Scientist: The target is the Bacillaceae UPF0738 protein SAMN05216565_102533: MQKKIEITEIKLNGDRFEFYTSESRFELHNIKATGQMLVDSDGLSFIYIIENEQEYLYLSLPVTVWPSLQELLNTSYMPLFITQNDEVELEGMKDELSYLISNIEGNANYGEDMVKKVEELFLNKTI

The starting binder is an antibody Fv: VH: EVQLVQSGAEVKKPGESLKISCKGSGYTFTSRAIGWVRQMPGKGLEWMGIIYLSPSRTRYSPSFQGQVTISADKSITTAYLQWSSLKASDTAMYYCARLDFGEIISLAYWGQGTLVTVSS VL: DIVMTQTPLSSPVTLGQPASISCRSSQSLQAFDNMYLLSWLQQRPGQPPRLLIYKASNRYSGVPDRFSGSGAGTDFTLKISRVEAEDVGVYYCMQTVQLPFTFGGGTKVEIK

Modelled complex:
């Protein structure tokens, strides 16, 4: 069973970036932020890790939402994962995302496509 | 350079309290979780629990829930493992390890270990 | 809890010869897609554990290329292509797919 939850939309609402998913396969009760992220180079996405009482779940942030993530990095606004049952602050997201971007910049170990996309969308590098 | 430096070996008697430490340096301390691992003499590795530091939360292995306390002091970049009342069966080597997410999603950095000996 | 079972318990090996260590889990170690959160650790005598392999097959920085990991699902293997004297120690598999994290029982590699 896939434990990946795709974020399909990020909405700016006042001083809040609200992260939404259309995924309904998982029980999203008692969700806690871990403050941790990872890179999914093959999927051209960043992953924010959340947990319930039993397991990790992986919020996938595909390229389609990266413009909103770039905007988030330039503000002090709060990132929130919104579900029918919970509203969870994605604590540490700005710091973790900035760290991952700096590790990917110019680093062929992440794969050519990932490096190029990160540099274009987060670091204002064109070509 | 990332380092986890643990407090020195301890020789204790049953019933005494103990708090051992793990000081992280060379990275933003609150950006990573710290786990504790027990190794009893001549035995394998056992996961005790983890502390996330942003947000601050602990999760214990069921075997250790209520047996130990995991905590941290962010101002001095230090995680702690403590017992209110030691038992002889607590004699072991205790490691802290940093849980690395990003690319790795594993325990890439380990402390040197703290030997705790509990004997009457 | 995910039970991790390693074989063999002891692997005496002639210098320069290969060694192979198996790890089986009681349930899939899939995080998502083809990502399996299985690590291999090395513990040399008197030392803390050291990460060798993460995500089933990725060598950690500074790990010699004679170490390789493979596997998926519930079955994983660590191979040492040519055992050297410095490879003596105990090897553990570990899963980080869910809490509590769990370790295999260990495999002692020694020179015969």
């Amino acid at each position: 069973m896939q434990k990946k939850i795709e974020i399909t939309e990020i909405k700016l609402n006042g001083d809040r970036f609200e992260f939404y998913t259309s995924e309904s396969r998982f029980e999203l009760h008692n969700i806690k932020a871990t403050g941790q992220m990872l890179v999914d180079s093959d999927g051209l996405s960043f992953i924010y890790i959340i947990e319930n009482e039993q397991e990790y779940l992986y919020l996938s942030l595909p390229v389609t939402v990266w413009p909103s993530l770039q905007e988030l990095l330039n503000t002090s606004y709060m990132p929130l994962f919104i579900t029918q049952n919970d509203e969870v602050e994605l604590e540490g997201m700005k710091d973790e995302l900035s760290y991952l971007i700096s590790n990917i910049e110019g680093n062929a170990n992440y794969g050519e496509d990932m490096v190029k996309k990160v540099e274009e969308l987060f670091l204002n590098k064109t070509i | 350079e990332v380092q986890l430096v643990q407090s020195g070996a301890e020789v204790k008697k049953p019933g005494e309290s103990l708090k051992i430490s793990c000081k992280g340096s060379g990275y933003t301390f609150t950006s990573r979780a710290i786990g504790w691992v027990r190794q009893m003499p001549g035995k394998g590795l056992e996961w005790m629990g983890i502390i996330y530091l942003s947000p601050s939360r602990t999760r214990y292995s069921p075997s250790f829930q209520g047996q130990v306390t995991i905590s941290a002091d962010k101002s001095i970049t230090t995680a702690y493992l403590q017992w209110s009342s030691l038992k002889a069966s607590d004699t072991a080597m205790y490691y802290c390890a940093r849980l690395d997410f990003g690319e790795i999603i594993s325990l890439a950095y380990w402390g040197q270990g703290t030997l705790v000996t509990v004997s009457s | 809890d995910i039970v991790m079972t390693q074989t063999p318990l002891s692997s005496p090996v002639t210098l320069g010869q290969p060694a192979s260590i198996s790890c089986r889990s009681s349930q899939s170690l899939q995080a998502f897609d083809n990502m399996y959160l299985l690590s291999w650790l090395q513990q040399r005598p008197g030392q803390p554990p050291r990460l060798l392999i993460y995500k089933a097959s990725n060598r950690y920085s500074g790990v010699p290329d004679r170490f390789s990991g493979s596997g998926a699902g519930t079955d994983f293997t660590l191979k040492i292509s040519r055992v050297e004297a410095e490879d003596v120690g105990v090897y553990y598999c570990m899963q980080t797919v869910q809490l509590p994290f769990t370790f295999g029982g260990g495999t002692k590699v020694e020179i015969k």

Where do they meet?

Colleague: The antibody covers target strands carrying Leu38, Ile47, Ile49, Glu51, Tyr56 and Tyr58, along with the loop from Lys32 to Gln36 and a helix bearing Glu96. H: and L: mark the antibody's heavy and light chains, each numbered sequentially, and unprefixed residues belong to the target. The structures and effects on binding are a prediction model's presumably sensible guesses, and none is measured.

Scientist: What happens with H:Ile105 to Trp?

Colleague: This CDR-H3 isoleucine rests against the target's Leu38. The mutation is predicted to weaken binding. The variant has no reliable pose, so its contacts are unknown, but the indole may be too bulky for the space beside Leu38.

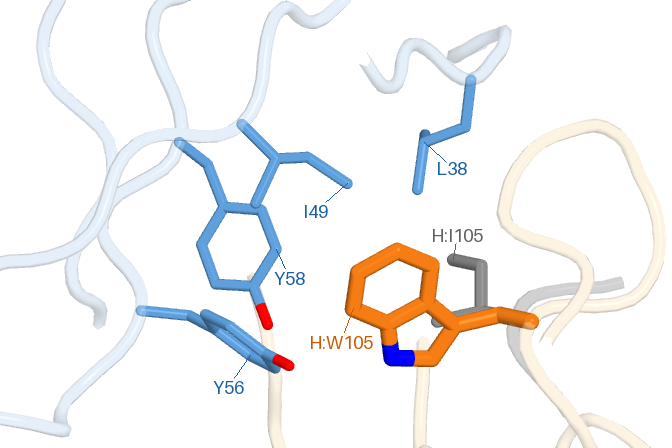
H:Ile105 to Trp, with the old side chain gray, the new one orange, and target Leu38, Ile49, Tyr56 and Tyr58 blue. Dashes in these pictures mark polar contacts in a single prediction; the text goes by what most predictions agree on, which may be fewer bonds.

Scientist: And H:Phe101 to Ile, in the same loop?

Colleague: The phenylalanine lies against target Gln36, Ile49 and Tyr56. With isoleucine, the antibody is less likely to bind, by the model. Its placement is uncertain, though a branched side chain plausibly cannot cover the surface that a flat ring does.

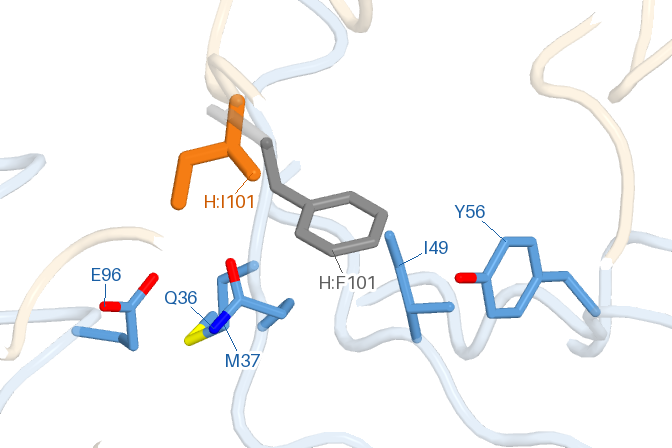
H:Phe101 to Ile, with target Gln36, Met37, Ile49, Tyr56 and Glu96.

Scientist: What about L:Gln30 to Glu?

Colleague: This CDR-L1 glutamine grazes the target's Met1, Gln2 and Lys3. The modelled interface improves, and the variant becomes the parent sequence for further mutations. Glutamate only brushes Lys3, but their opposite charges may help. Elsewhere, H:Glu103 gains packing against target Tyr110, while L:Ala31 and L:Asp33 lose backbone hydrogen bonds to Lys3 and Gln2, respectively.

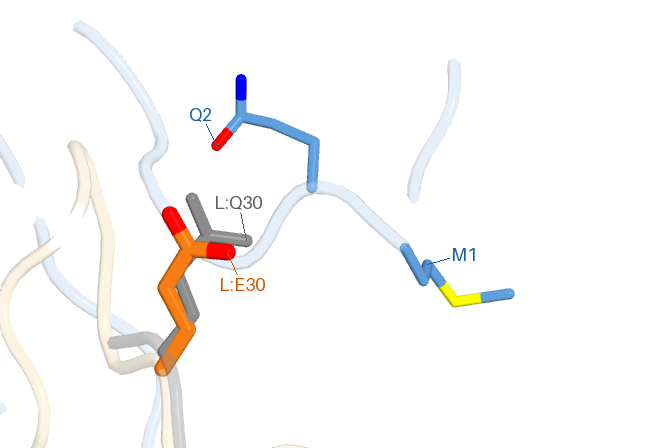
L:Gln30 to Glu, beside target Met1 and Gln2.

Scientist: Next door, what does L:Ala31 to Trp do?

Colleague: The alanine sits against target Tyr58. The predicted effect is strongly negative, and no dependable pose emerges. A methyl group probably fits here where a large ring system cannot.

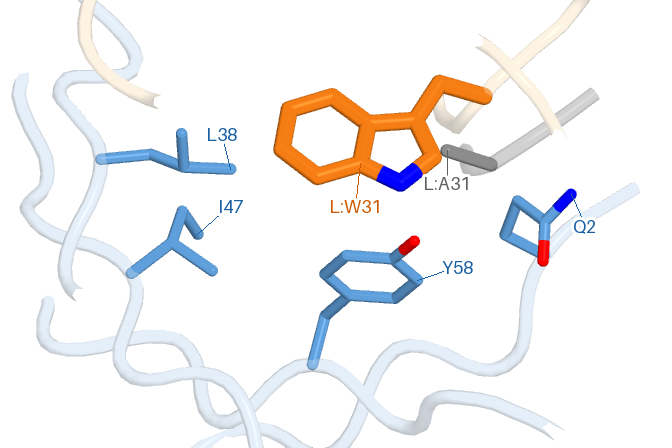
L:Ala31 to Trp, with target Gln2, Leu38, Ile47 and Tyr58.

Scientist: How does H:Phe101 to Thr fare?

Colleague: It removes the ring contacting target Gln36, Ile49 and Tyr56. Predicted binding is about the same, so the parent sequence keeps phenylalanine. Threonine packs against Gln36 and hydrogen bonds to both Gln36 and the Met37 backbone. Those polar contacts, unavailable to an isoleucine side chain, may repay the lost packing.

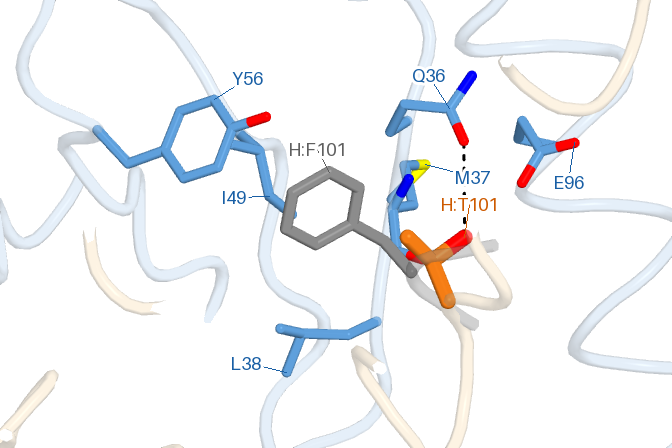
H:Phe101 to Thr, among target Gln36, Met37, Ile49 and Tyr56.

Scientist: And H:Ser54 to Asn, in CDR-H2?

Colleague: The serine lightly touches target Thr34, Gly35, Glu91 and Gly92. The predicted effect is neutral, and serine stays. Asparagine skims the same residues, and H:Arg57 adds packing against target Glu51. The amide seems to find no useful partner.

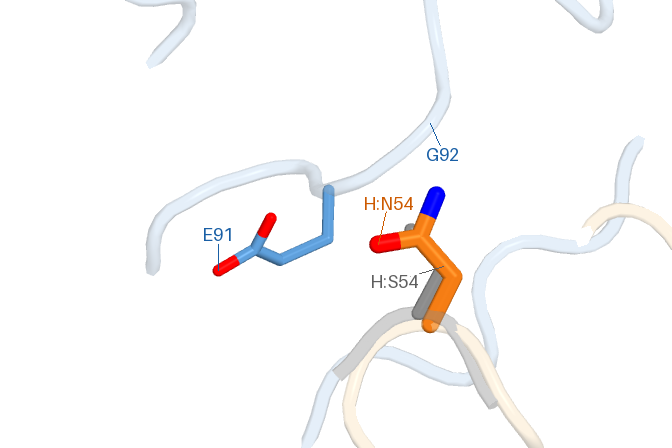
H:Ser54 to Asn, near target Glu91 and Gly92.

Scientist: What about L:Phe32 to His together with L:Gln98 to His?

Colleague: The CDR-L1 phenylalanine contacts target Lys4, Ile47 and Tyr58, and the CDR-L3 glutamine meets Glu55. This variant is far less likely to bind, by the model, and cannot be placed with confidence. A smaller, more polar ring may suit the Ile47 and Tyr58 patch poorly, but either mutation could be responsible.

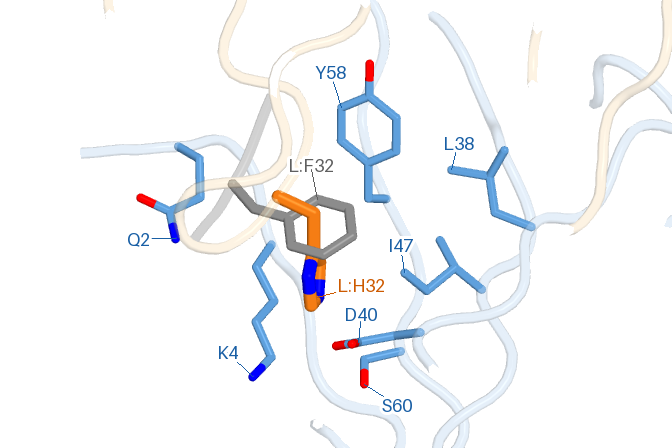
L:Phe32 to His, with target Lys4, Asp40, Ile47 and Tyr58.

Scientist: What follows from L:Phe101 to Val?

Colleague: This light-chain ring, in CDR-L3, leans on target Tyr56. The modelled interface deteriorates. Valine makes no lasting contact with the target, presumably because it is too short to reach the tyrosine.

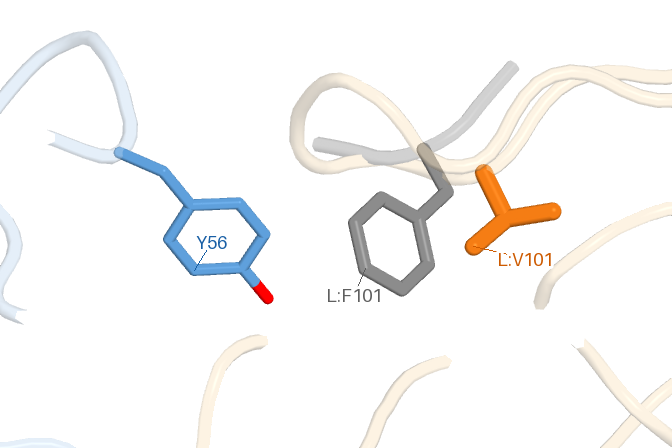
L:Phe101 to Val, with target Tyr56.

Scientist: How about H:Ser54 to Ala?

Colleague: The serine still skirts target Thr34, Gly35, Glu91 and Gly92. Alanine is predicted to strengthen binding and joins the parent sequence. It grazes the same residues except Gly92, so the contacts don't explain the gain. Perhaps a polar group, whether serine's or asparagine's, gives up water here without a good hydrogen bond in return.

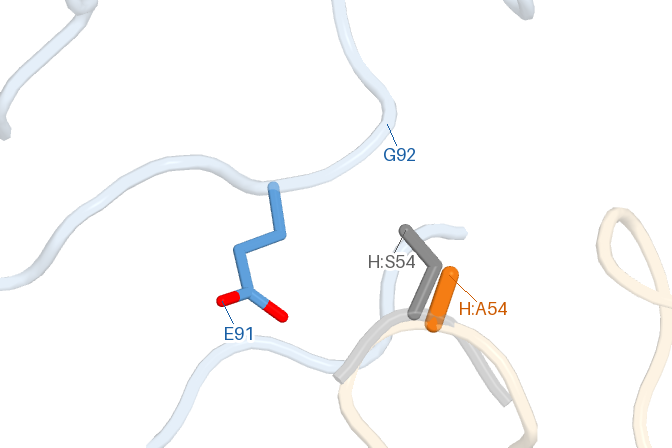
H:Ser54 to Ala, near target Glu91 and Gly92.

Scientist: And H:Ala54 to Ser combined with L:Val97 to Ile?

Colleague: Both have only glancing contacts, the alanine with target Thr34, Gly35 and Glu91, and the CDR-L3 valine with Lys3 and Tyr56. The pair is predicted to weaken binding greatly. Serine has no consistent contact, isoleucine brushes Tyr56 and Tyr58, and L:Phe32 gains packing against Asp40. Restoring serine probably costs something, but isoleucine's share is not isolated.

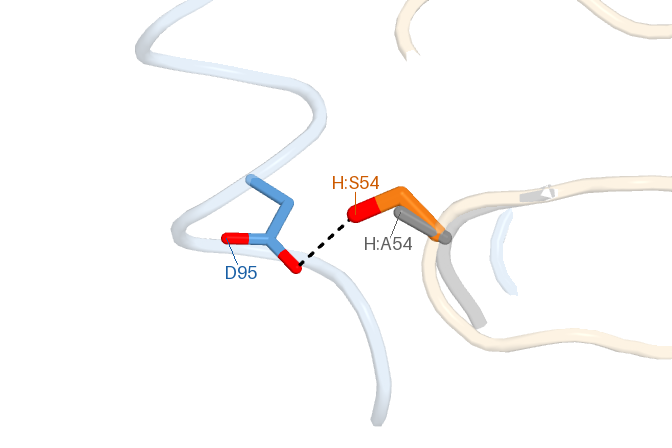
H:Ala54 to Ser, with the old binder laid onto the new pose and target Asp95 drawn.

Scientist: What does L:Thr96 to Arg do?

Colleague: This CDR-L3 threonine just reaches target Tyr56. The modelled interface deteriorates sharply. Arginine also makes only faint contact there, but H:Phe101 loses Tyr56, L:Gln98 loses Glu55, and H:Ser31 loses its backbone hydrogen bond to Gln36. Although H:Phe101 picks up Met37 and L:Phe32 picks up Asp40, the long, charged side chain appears to unsettle the surrounding loops.

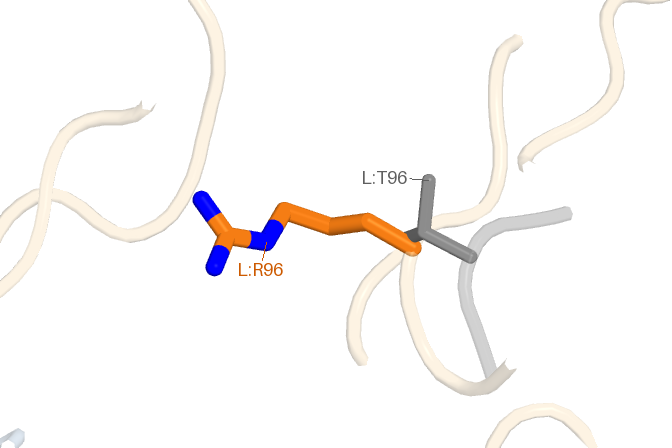
L:Thr96 to Arg, with no target residue close enough to draw.

Scientist: What about L:Phe101 to Tyr?

Colleague: The phenylalanine's partner is target Tyr56. The variant is about as likely to bind, by the model, and is not carried forward. Tyrosine keeps that packing and adds a hydrogen bond to Tyr56. H:Arg32 gains contact with target Tyr99 and L:Phe32 with Asp40, while L:Gln98 loses Glu55. The ring seems to matter more than the hydroxyl.

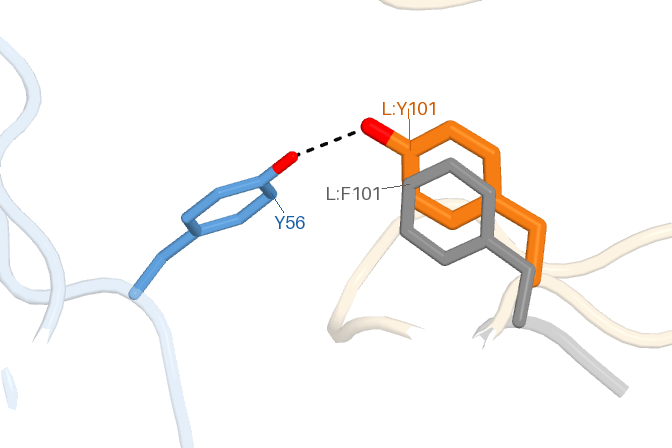
L:Phe101 to Tyr, with target Tyr56.

Scientist: And L:Asp33 to Glu?

Colleague: This CDR-L1 aspartate forms a salt bridge with target Lys4 but lies near the similarly charged Asp40. Predicted binding is essentially unchanged, so aspartate remains. Glutamate has no stable target contact, and losing an attraction together with a repulsion may roughly cancel out.

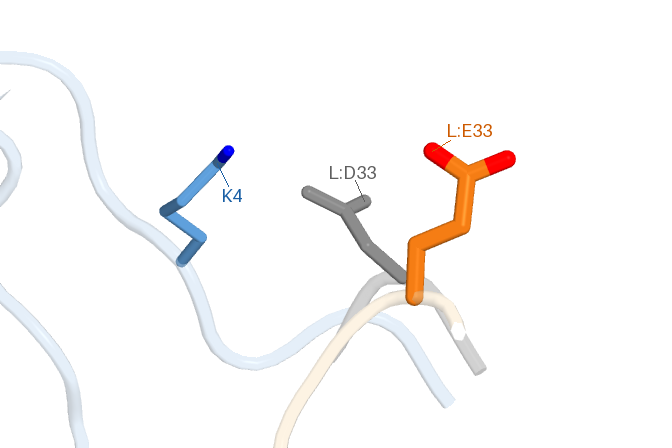
L:Asp33 to Glu, with target Lys4.

Scientist: How do H:Pro55 to Asp and L:Val97 to Thr fare together?

Colleague: The CDR-H2 proline rests on target Thr34 and Glu91, while the valine grazes Lys3 and Tyr56. The predicted effect is negative and large. Aspartate loses that packing and puts a negative charge near Glu91, threonine skims Tyr56 and Tyr58, and H:Tyr52 stops packing against Glu51. Repulsion is a plausible cause, though neither mutation appears alone.

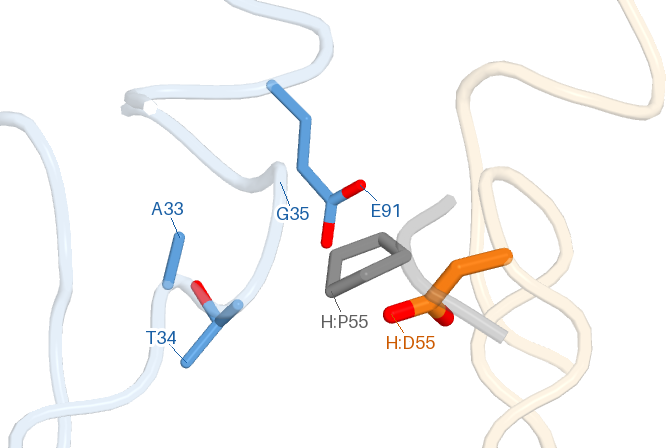
H:Pro55 to Asp, with target Ala33, Thr34, Gly35 and Glu91.

Scientist: What happens with H:Phe101 to Leu?

Colleague: In the parent sequence, the ring spans target Gln36, Ile49 and Tyr56. Leucine is predicted to weaken binding substantially. It retains Gln36 and Ile49 but misses Tyr56, and the backbone hydrogen bonds from H:Ser31 to Gln36 and H:Gly102 to Met37 disappear. Like isoleucine, it apparently offers neither the ring's reach nor threonine's polar compensation.

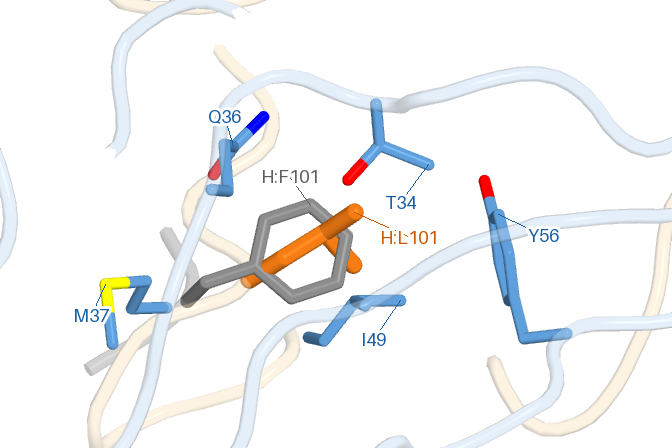
H:Phe101 to Leu, among target Thr34, Gln36, Met37, Ile49 and Tyr56.

Scientist: And H:Thr30 to Ser with H:Leu99 to Val?

Colleague: The CDR-H1 threonine has no persistent target contact, and the CDR-H3 leucine only brushes target Tyr56. The predicted effect is positive, and both mutations enter the parent sequence. Neither new residue holds a target contact, and H:Gly102 loses its backbone hydrogen bond with Met37, so the contacts leave the gain unexplained. Smaller side chains might let the loops settle better, but neither mutation can take the credit alone.

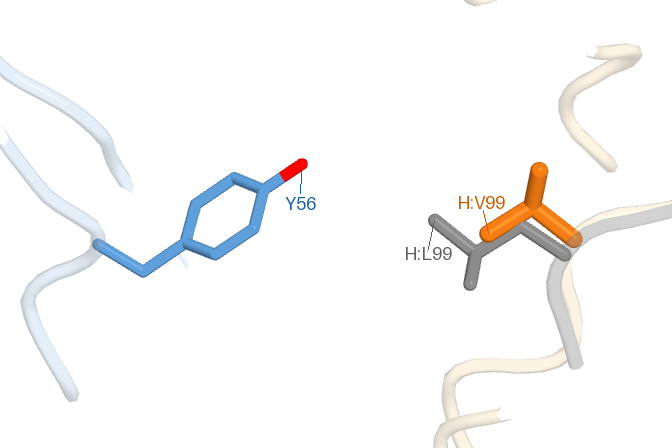
H:Leu99 to Val, with target Tyr56.

Scientist: What does L:Phe101 to Val do in this parent sequence?

Colleague: The ring still lies against target Tyr56. By the model, the variant is much less likely to bind, so phenylalanine stays. Valine again has no sustained contact. Since tyrosine is tolerated here, an aromatic ring is probably what reaches Tyr56.

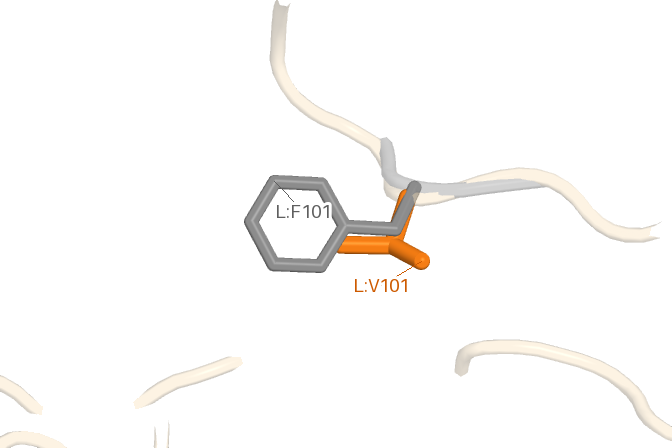
L:Phe101 to Val, with the old binder laid onto the new pose and no target residue near enough to draw.

Scientist: Which design comes out best overall?

Colleague: The one combining L:Gln30 to Glu, H:Ser54 to Ala, H:Thr30 to Ser and H:Leu99 to Val: VH: EVQLVQSGAEVKKPGESLKISCKGSGYTFSSRAIGWVRQMPGKGLEWMGIIYLAPSRTRYSPSFQGQVTISADKSITTAYLQWSSLKASDTAMYYCARVDFGEIISLAYWGQGTLVTVSS VL: DIVMTQTPLSSPVTLGQPASISCRSSQSLEAFDNMYLLSWLQQRPGQPPRLLIYKASNRYSGVPDRFSGSGAGTDFTLKISRVEAEDVGVYYCMQTVQLPFTFGGGTKVEIK

By the model, it is far more likely to bind than the starting antibody, with moderate confidence in the predicted interface.

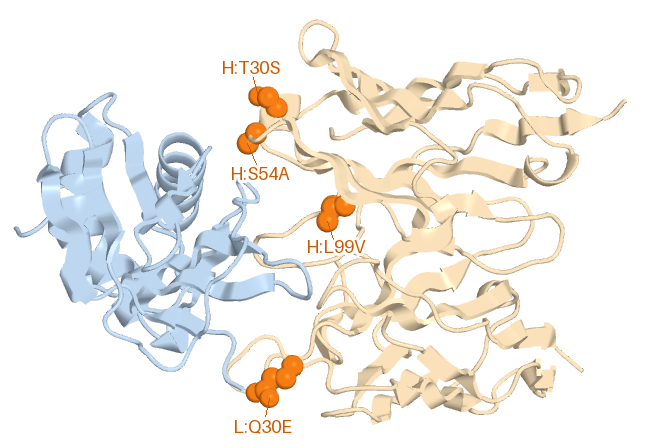
The whole final complex, with the target pale blue, the binder pale orange, and side chains that differ from the start as orange spheres.

Scientist: So what does this target want from a binder?

Colleague: The predictions favor aromatic rings over its strands: H:Phe101 against Ile49, Tyr56 and the adjoining Gln36, Phe or Tyr at L:101 against Tyr56, and probably L:Phe32 against Ile47 and Tyr58. A hydrogen-bonding threonine is a comparable alternative at H:101.

Polar contacts surround that core, although no variant replaces them. H:Tyr52 hydrogen bonds to target Glu51 and Tyr56, H:Arg57 and H:Arg59 form salt bridges with Glu51, and H:Arg32 pairs with Glu96. At the margins, the predictions favor glutamate at L:30 near target Lys3, alanine at H:54, and H:Ser30 together with H:Val99.

They disfavor tryptophan at L:31 or H:105, arginine at L:96, isoleucine or leucine at H:101, valine at L:101 and, less certainly, an acidic side chain at H:55 facing the target's Glu91.